A leucine in a surface loop of the target, a bacterial PemK/MazF family toxin from a type II toxin-antitoxin system, lies beneath several side chains of the starting nanobody. Nearby, a strand carrying a lysine and an arginine meets the nanobody's CDR3 loop.

Target sequence: MRRGTVVLTPFPFTDFSGAKVRPAVVVFRSDRPGDDVILAFVSSVVPPRPLPTDLVVDPSHPHFRETGLKVPSIVKCDKLGTVQRRIILGELGQLSATLLRELDQRLRHALNL

Starting nanobody: QVQLVESGGGLVQAGGSLRLSCAASESIDSALFLGWFRQAPGPEREFVATIRNDNGSTYYRNSVKGRFTISRDNAKNTVYLQMNNMKPEDTAVYYCAAFLQDPEDPLEYEFYWGQGTQVTVSS

Backbone model:
Amino acid sequence: MRRGTVVLTPFPFTDFSGAKVRPAVVVFRSDRPGDDVILAFVSSVVPPRPLPTDLVVDPSHPHFRETGLKVPSIVKCDKLGTVQRRIILGELGQLSATLLRELDQRLRHALNL
Amino acid sequence: QVQLVESGGGLVQAGGSLRLSCAASESIDSALFLGWFRQAPGPEREFVATIRNDNGSTYYRNSVKGRFTISRDNAKNTVYLQMNNMKPEDTAVYYCAAFLQDPEDPLEYEFYWGQGTQVTVSS
Repeated sequence: MRRGTVVLTPFPFTDFSGAKVRPAVVVFRSDRPGDDVILAFVSSVVPPRPLPTDLVVDPSHPHFRETGLKVPSIVKCDKLGTVQRRIILGELGQLSATLLRELDQRLRHALNL
Repeated sequence: QVQLVESGGGLVQAGGSLRLSCAASESIDSALFLGWFRQAPGPEREFVATIRNDNGSTYYRNSVKGRFTISRDNAKNTVYLQMNNMKPEDTAVYYCAAFLQDPEDPLEYEFYWGQGTQVTVSS
């Protein structure tokens, strides 16, 4: 599982105590023992004026279908969490190279880099 | 509401094999993922394996990769888990699960699971 993989997970929750799961984006895979990953939250609520940290992913992108997202969405690069890989239930798709570069820009902004 | 019924659990010696089956009460064609979870003595269920319903892609917990295989037969509304080279740490109640899109939020999936089947691996 690599950066930009769109995964199904109970994130931002860290267990299966809720009855629901949703998409998230892998932004970092830890080099530490335990195989942890950092995920960015994905929302179907696309605001009229996205924040500088929001990555808008919609059907106008040439490789939207490869993401596995079914509707216009945003990746909230300021909503990050470290989770154990064991809560990831499967892969929905992958961000394109173009979307990955945009993700990097939003992540740098979110971290003041 | 879909009902899921697991079968095929039992006692097996370490290194042995079991095959679990999960029958669904209605068509599972609309499910995005089908899967297996397990709960050992302790508070939390853990993910074991999923299969993506539209393309057959599989995803496994690291500790079971190469030993367990998930498969499905949509004509029979059945999901299988073939468990080979079993270890004592595989002892758990195994639950079949289905993940269906939430009708109110297209990015959310609700999951349903059955009653479970006990699997015990003796050392």

Structures and outcomes here are all computed, so every statement about binding is a prediction from a modeled interface, not a measurement. Numbering runs sequentially along each chain, without an antibody scheme.

The leucine is target L89, initially touched by binder F37, F47, T50, Y59 and F99. The strand's charged residues are target K20 and R22. Each design is compared with the parent sequence, the best found up to that point.

## Two aromatics in CDR3

What do Y109F and F111I do together? The design is expected to be a much stronger binder and becomes the parent sequence.

Binder F109, like the tyrosine, rests against target L8 and forms a backbone hydrogen bond with V21. Binder I111 keeps its backbone bond and packing with target A19, but gives up the ring's contacts with G18, K20 and V21. These contacts do not explain the gain, and neither change can be credited alone.

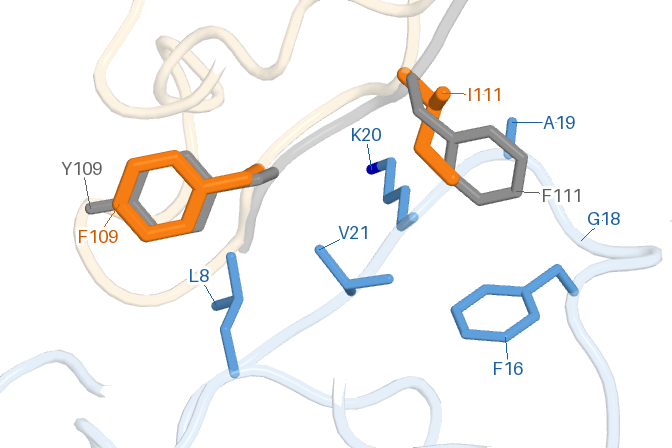
Y109F and F111I near target L8, A19, K20 and V21, with old side chains gray, new ones orange and target residues blue. The close-ups each come from a single predicted structure, whose polar contacts are dashed; the discussion ignores those that don't recur across predictions.

## Charges along CDR3

How does the combination D102H, D105Y and L107E fare? It is a far poorer predicted binder, with no reliable bound structure.

In the parent sequence, binder D102 pairs with target K20, D105 pairs with R22 and hydrogen-bonds to S44, and L107 sits against P23, S43, S44 and V71. Removing the aspartates while putting a charge into a partly nonpolar site plausibly hurts on both fronts.

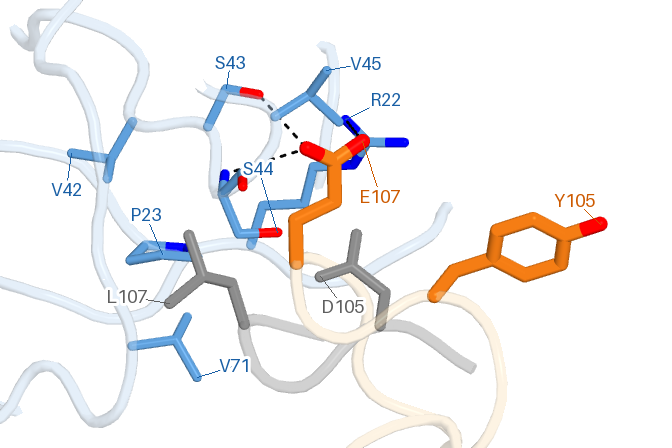
L107E and D105Y near target R22, P23, S44 and V71.

## Asparagine and histidine

What follows from F99N with I111H? A much weaker binder is expected, and the model cannot place it with confidence.

Binder F99 had covered target V21 and L89, while I111 lay against A19. Both replacements are more polar, which may suit these nonpolar neighbors badly.

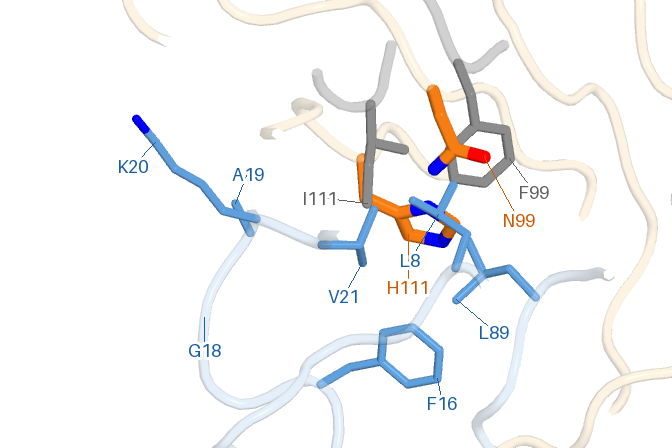
I111H and F99N near target A19, V21 and L89.

## Shorter side chains in CDR3

How do Q101S and I111V compare with the parent sequence? Together they make a far poorer predicted binder.

Binder Q101 only grazed target K70, and serine makes no lasting contact. V111 loses the backbone bond and packing with target A19, merely brushing V21. Binder R52 also loses its bond to the backbone of target E91. Loosening the end of CDR3 may outweigh the packing that binder E108 and F109 gain.

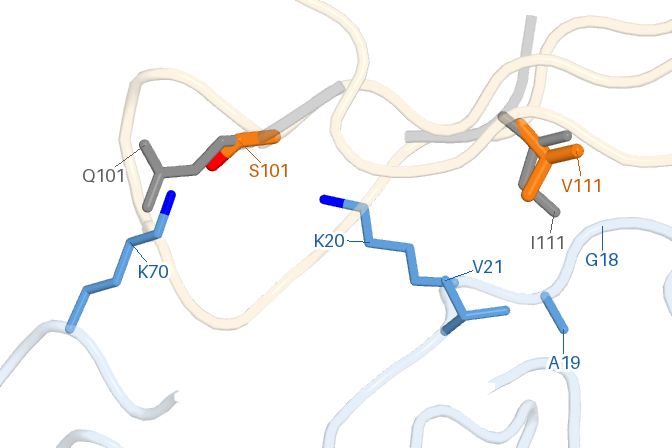
I111V and Q101S near target A19, V21 and K70.

## Moving a ring

What happens with L32Q, L107F and F109D? This design is expected to be a weaker binder.

Binder position 32 remains marginal. F107 keeps the leucine's contacts and adds target R22 and V42, but neighboring binder D105 loses its links to R22 and S44. D109 retains the backbone bond to target V21 without covering L8. The extra packing at 107 apparently does not offset these losses.

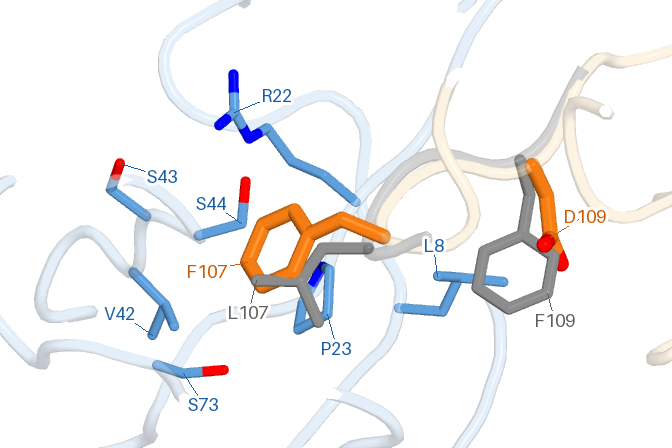
L107F and F109D near target L8, R22, P23 and V42.

## A change in each CDR

Where do L32Q, Y59L and L107Y lead? They give a far poorer predicted binder, with no dependable docking arrangement.

Binder L32 hardly reached target L92, whereas Y59 spread across M1, I88, L89 and G90. Leucine lacks that flat face, and tyrosine may be too bulky for the site between target P23 and V71. Either could contribute.

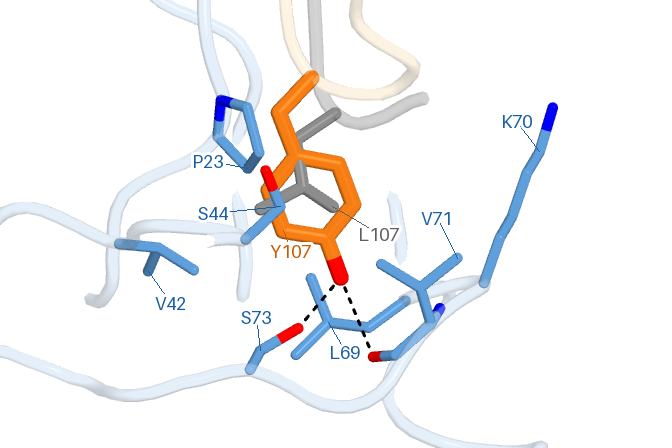
L107Y near target P23, V42, S44 and V71.

## Hydroxyl side chains

What is the effect of F33Y, T50S and L107T? The result is expected to be a much weaker binder.

Binder Y33 gains a hydrogen bond to the backbone of target E91 but leaves L92. S50 keeps the bond to the target L89 backbone and loses the packing. T107 bonds to target S44 but releases S43 and V71. Binder Y59 also slips off target I88 and L89. The new polar contacts seem a poor trade for nonpolar coverage.

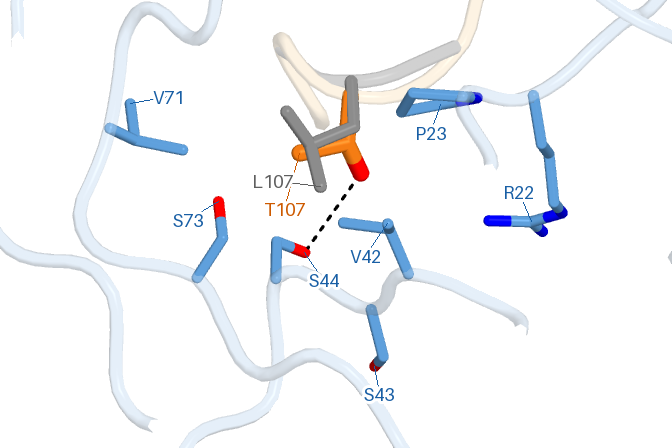
L107T near target P23, S43, S44 and V71.

## Three positions in CDR2

How do T50S, R52T and Y59I work out? Their design is a far poorer predicted binder and has no trustworthy bound pose.

Binder T50 bonded to and packed against target L89, R52 reached the backbone of E91 and L92, and Y59 covered M1 and I88 through G90. Every replacement is smaller, probably weakening the hold on this loop.

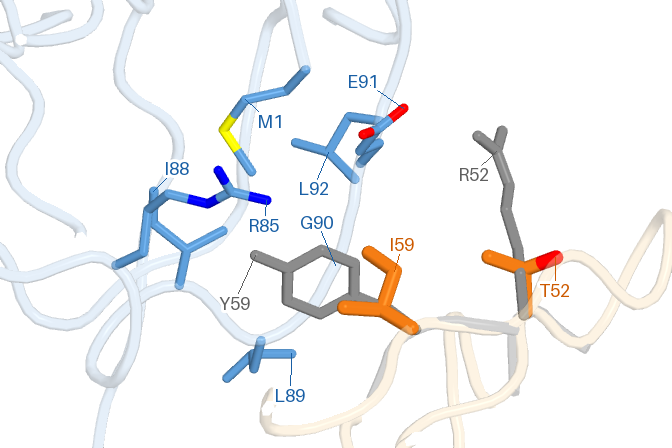
Y59I and R52T, laid onto the earlier design's pose, near target M1, L89, E91 and L92.

## Neighbors at 107 and 108

What comes of pairing L107S with E108R? A much weaker binder is expected.

Binder S107 bonds to target S44 but no longer touches P23, S43 or V71. E108 formed salt bridges with target K20 and R22, whereas R108 puts a positive charge beside R22. Lost packing and repulsion are both likely costs.

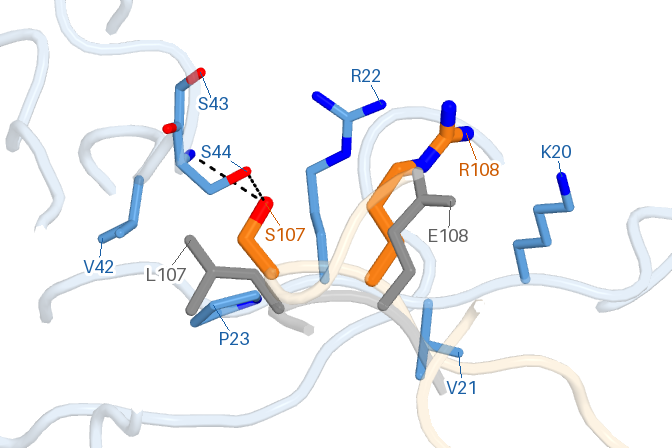
L107S and E108R near target K20, R22, P23 and S44.

## Two nonpolar replacements

What about T50V with E108L? This is a far poorer predicted binder, for which no convincing complex emerges.

Valine has threonine's shape but lacks the hydroxyl to bond with the target L89 backbone. Leucine cannot reproduce the salt bridges from binder E108 to target K20 and R22. Both changes remove polar groups that had partners, a likely source of the decline.

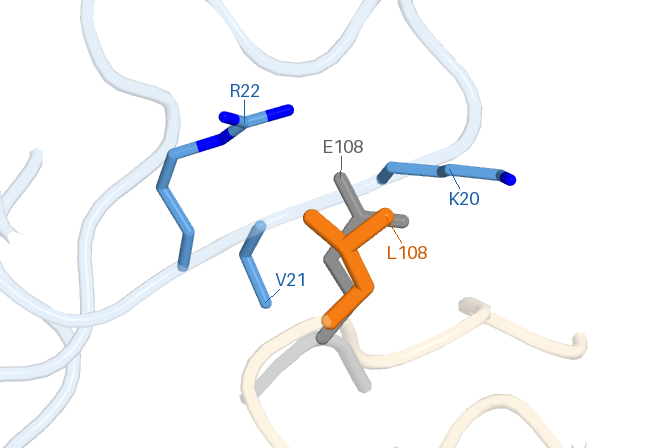
E108L near target K20, V21 and R22.

## Histidine at 99

What does F99H do alone? It is expected to be a much weaker binder, with its placement left uncertain.

The binder's phenylalanine lay against target V21 and L89. Histidine keeps a ring but adds nitrogens that need hydrogen-bond partners. Together with the F99N design, this suggests that the position tolerates polarity poorly.

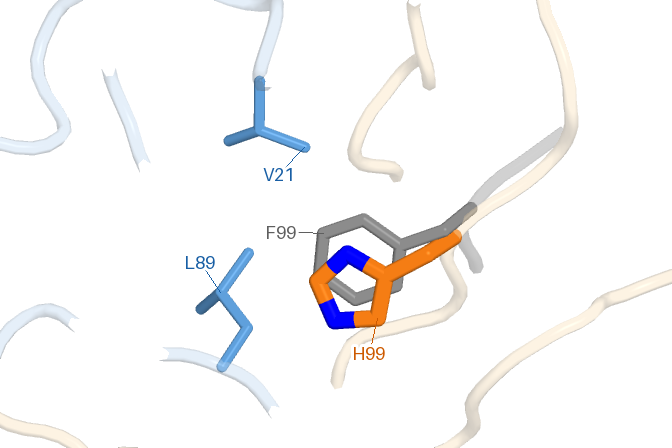
F99H near target V21 and L89.

## An isomer at 107

How does L107I compare? It is about as good a predicted binder as the parent sequence, which stays in place.

Isoleucine keeps target P23, S43 and S44, and exchanges V71 for V42. Binder D105 loses its salt bridge to target R22, while I111 gains contact with K20. Similar size and nonpolar character appear sufficient here.

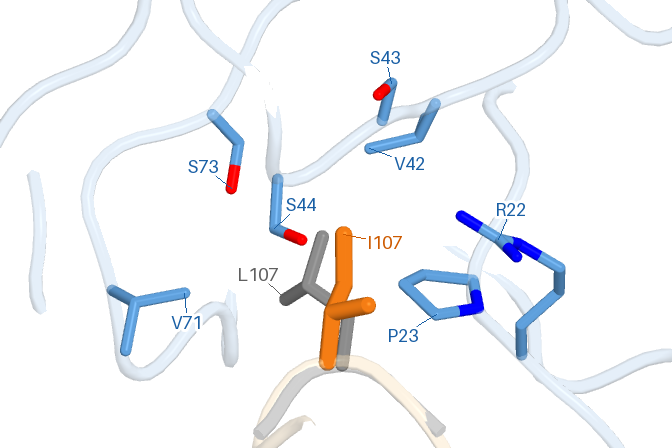
L107I near target P23, V42, S44 and V71.

## The hydroxyl at 59

What does Y59F bring? It yields a better predicted binder and becomes the parent sequence.

The ring still covers target M1, I88, L89 and G90, and now also touches R85 and E91. Binder N62 and the backbone of Y60 gain hydrogen bonds to target R85. Removing the hydroxyl may let this part of the nanobody settle closer.

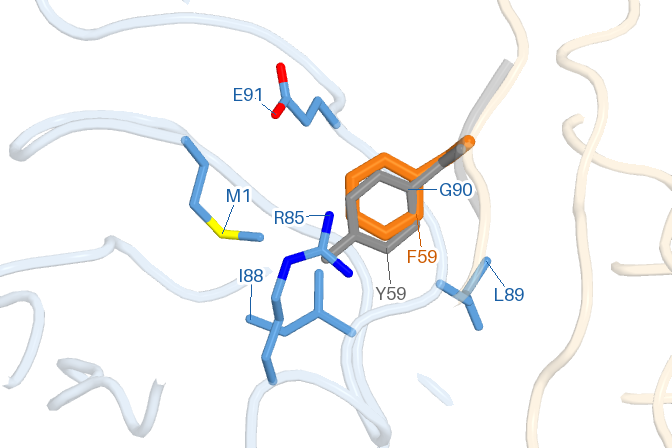
Y59F near target M1, R85, I88, L89, G90 and E91.

## A pair of tyrosines

How does the nanobody take L107Y and I111Y? It is expected to be a much weaker binder, and no bound arrangement is reliable.

Binder L107 fitted among target P23, V42, S43, S44 and V71, and I111 met A19 and V21. Large rings with polar tips may crowd these sites, though their separate effects are unknown.

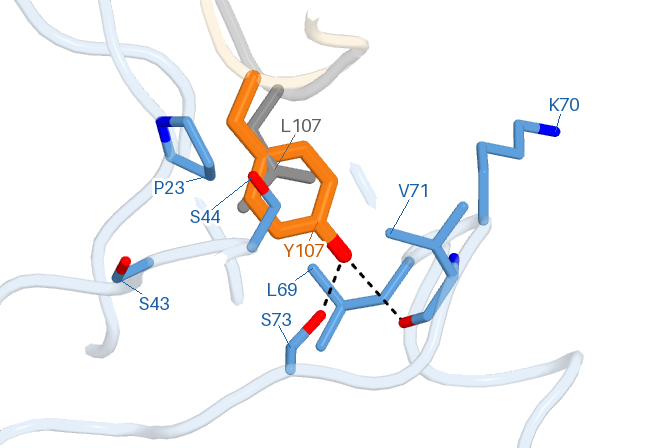
L107Y near target P23, S43, S44 and V71.

## Methionine, glycine and isoleucine

What results from F33M, N53G and F99I? The design is expected to be a stronger binder and takes over as the parent sequence.

Binder M33 keeps target L8 and G90 but leaves L92, which binder L32 now packs against. Position 53 has no steady contact before or after. I99 only brushes target L8 and V21, so a ring is not essential here, and unlike asparagine or histidine it stays nonpolar. The contacts do not account for the gain or single out one change.

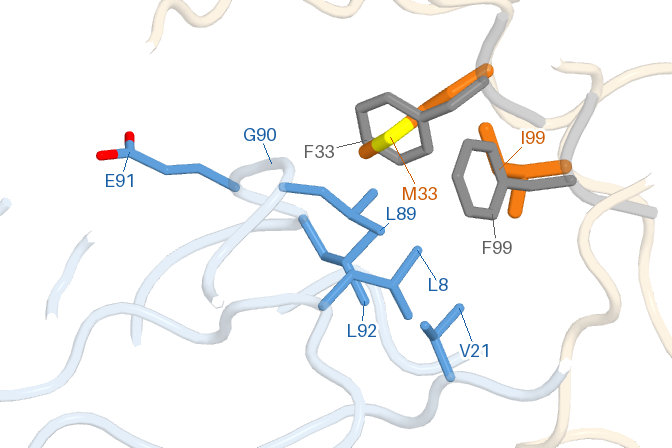
F33M and F99I near target L8, V21, L89, G90 and L92.

## Arginine at 107

What does L107R do by itself? It makes a far poorer predicted binder that cannot be docked with confidence.

Leucine filled the space among target P23, V42, S43, S44 and V71. Arginine is longer and would bring positive charge close to target R22, so both size and charge may count against it.

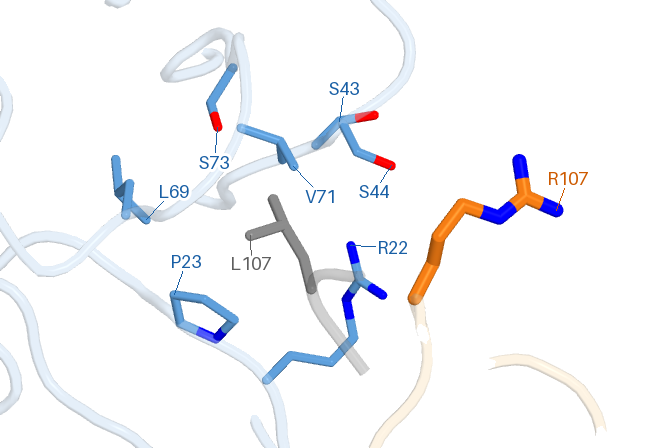
L107R, laid onto the earlier design's pose, near target R22, P23, S44 and V71.

## Changes across CDR2 and CDR3

How do T50S, F59M and E108A fare together? A much weaker binder is expected, with no well-defined complex.

Serine lacks the methyl group that helps binder T50 pack on target L89. Methionine replaces the flat ring lying across target M1, R85 and I88 through E91. Alanine cannot form a salt bridge with target K20. Any of these could contribute.

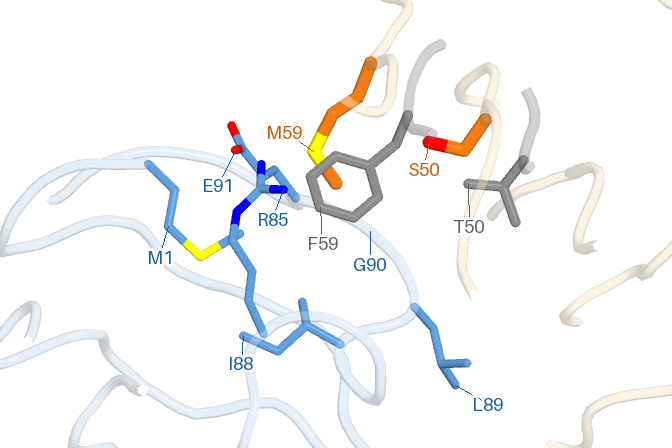
F59M and T50S near target M1, R85, I88 and L89.

## What the predictions favor

The best design carries F33M, N53G, Y59F, F99I, Y109F and F111I. It has a confidently modeled interface and is expected to be a much stronger binder than the starting nanobody.

Final sequence: QVQLVESGGGLVQAGGSLRLSCAASESIDSALMLGWFRQAPGPEREFVATIRGDNGSTFYRNSVKGRFTISRDNAKNTVYLQMNNMKPEDTAVYYCAAILQDPEDPLEFEIYWGQGTQVTVSS

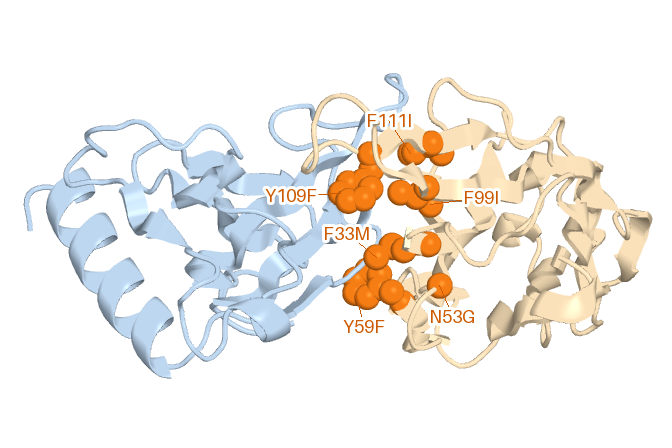
The whole final complex, with the target pale blue, the binder pale orange and side chains that differ from the start as orange spheres.

Around target L89, the predictions favor nonpolar coverage combined with hydrogen bonds to the target backbone. Binder F47 and F59 supply rings, T50 offers both packing and a hydroxyl, and R52 reaches the backbone of target E91 and L92. Phenylalanine over tyrosine at 59 is the one gain traced to a single change. Methionine at 33 and isoleucine at 99 are favored as a set with glycine at 53.

Along the target strand, they favor binder F109 and I111, which pair backbone to backbone with target V21 and A19. Acidic side chains at binder 105 and 108 complement target R22 and K20. Binder 107 suits leucine or isoleucine, packed against target P23, V42 and S44.

The clearest changes to avoid are histidine at binder 99 and arginine at 107. Evidence from combined changes also argues against other polar residues at those positions, tyrosine at 107, losing the ring at 59, replacing T50, or removing the negative charge at 108.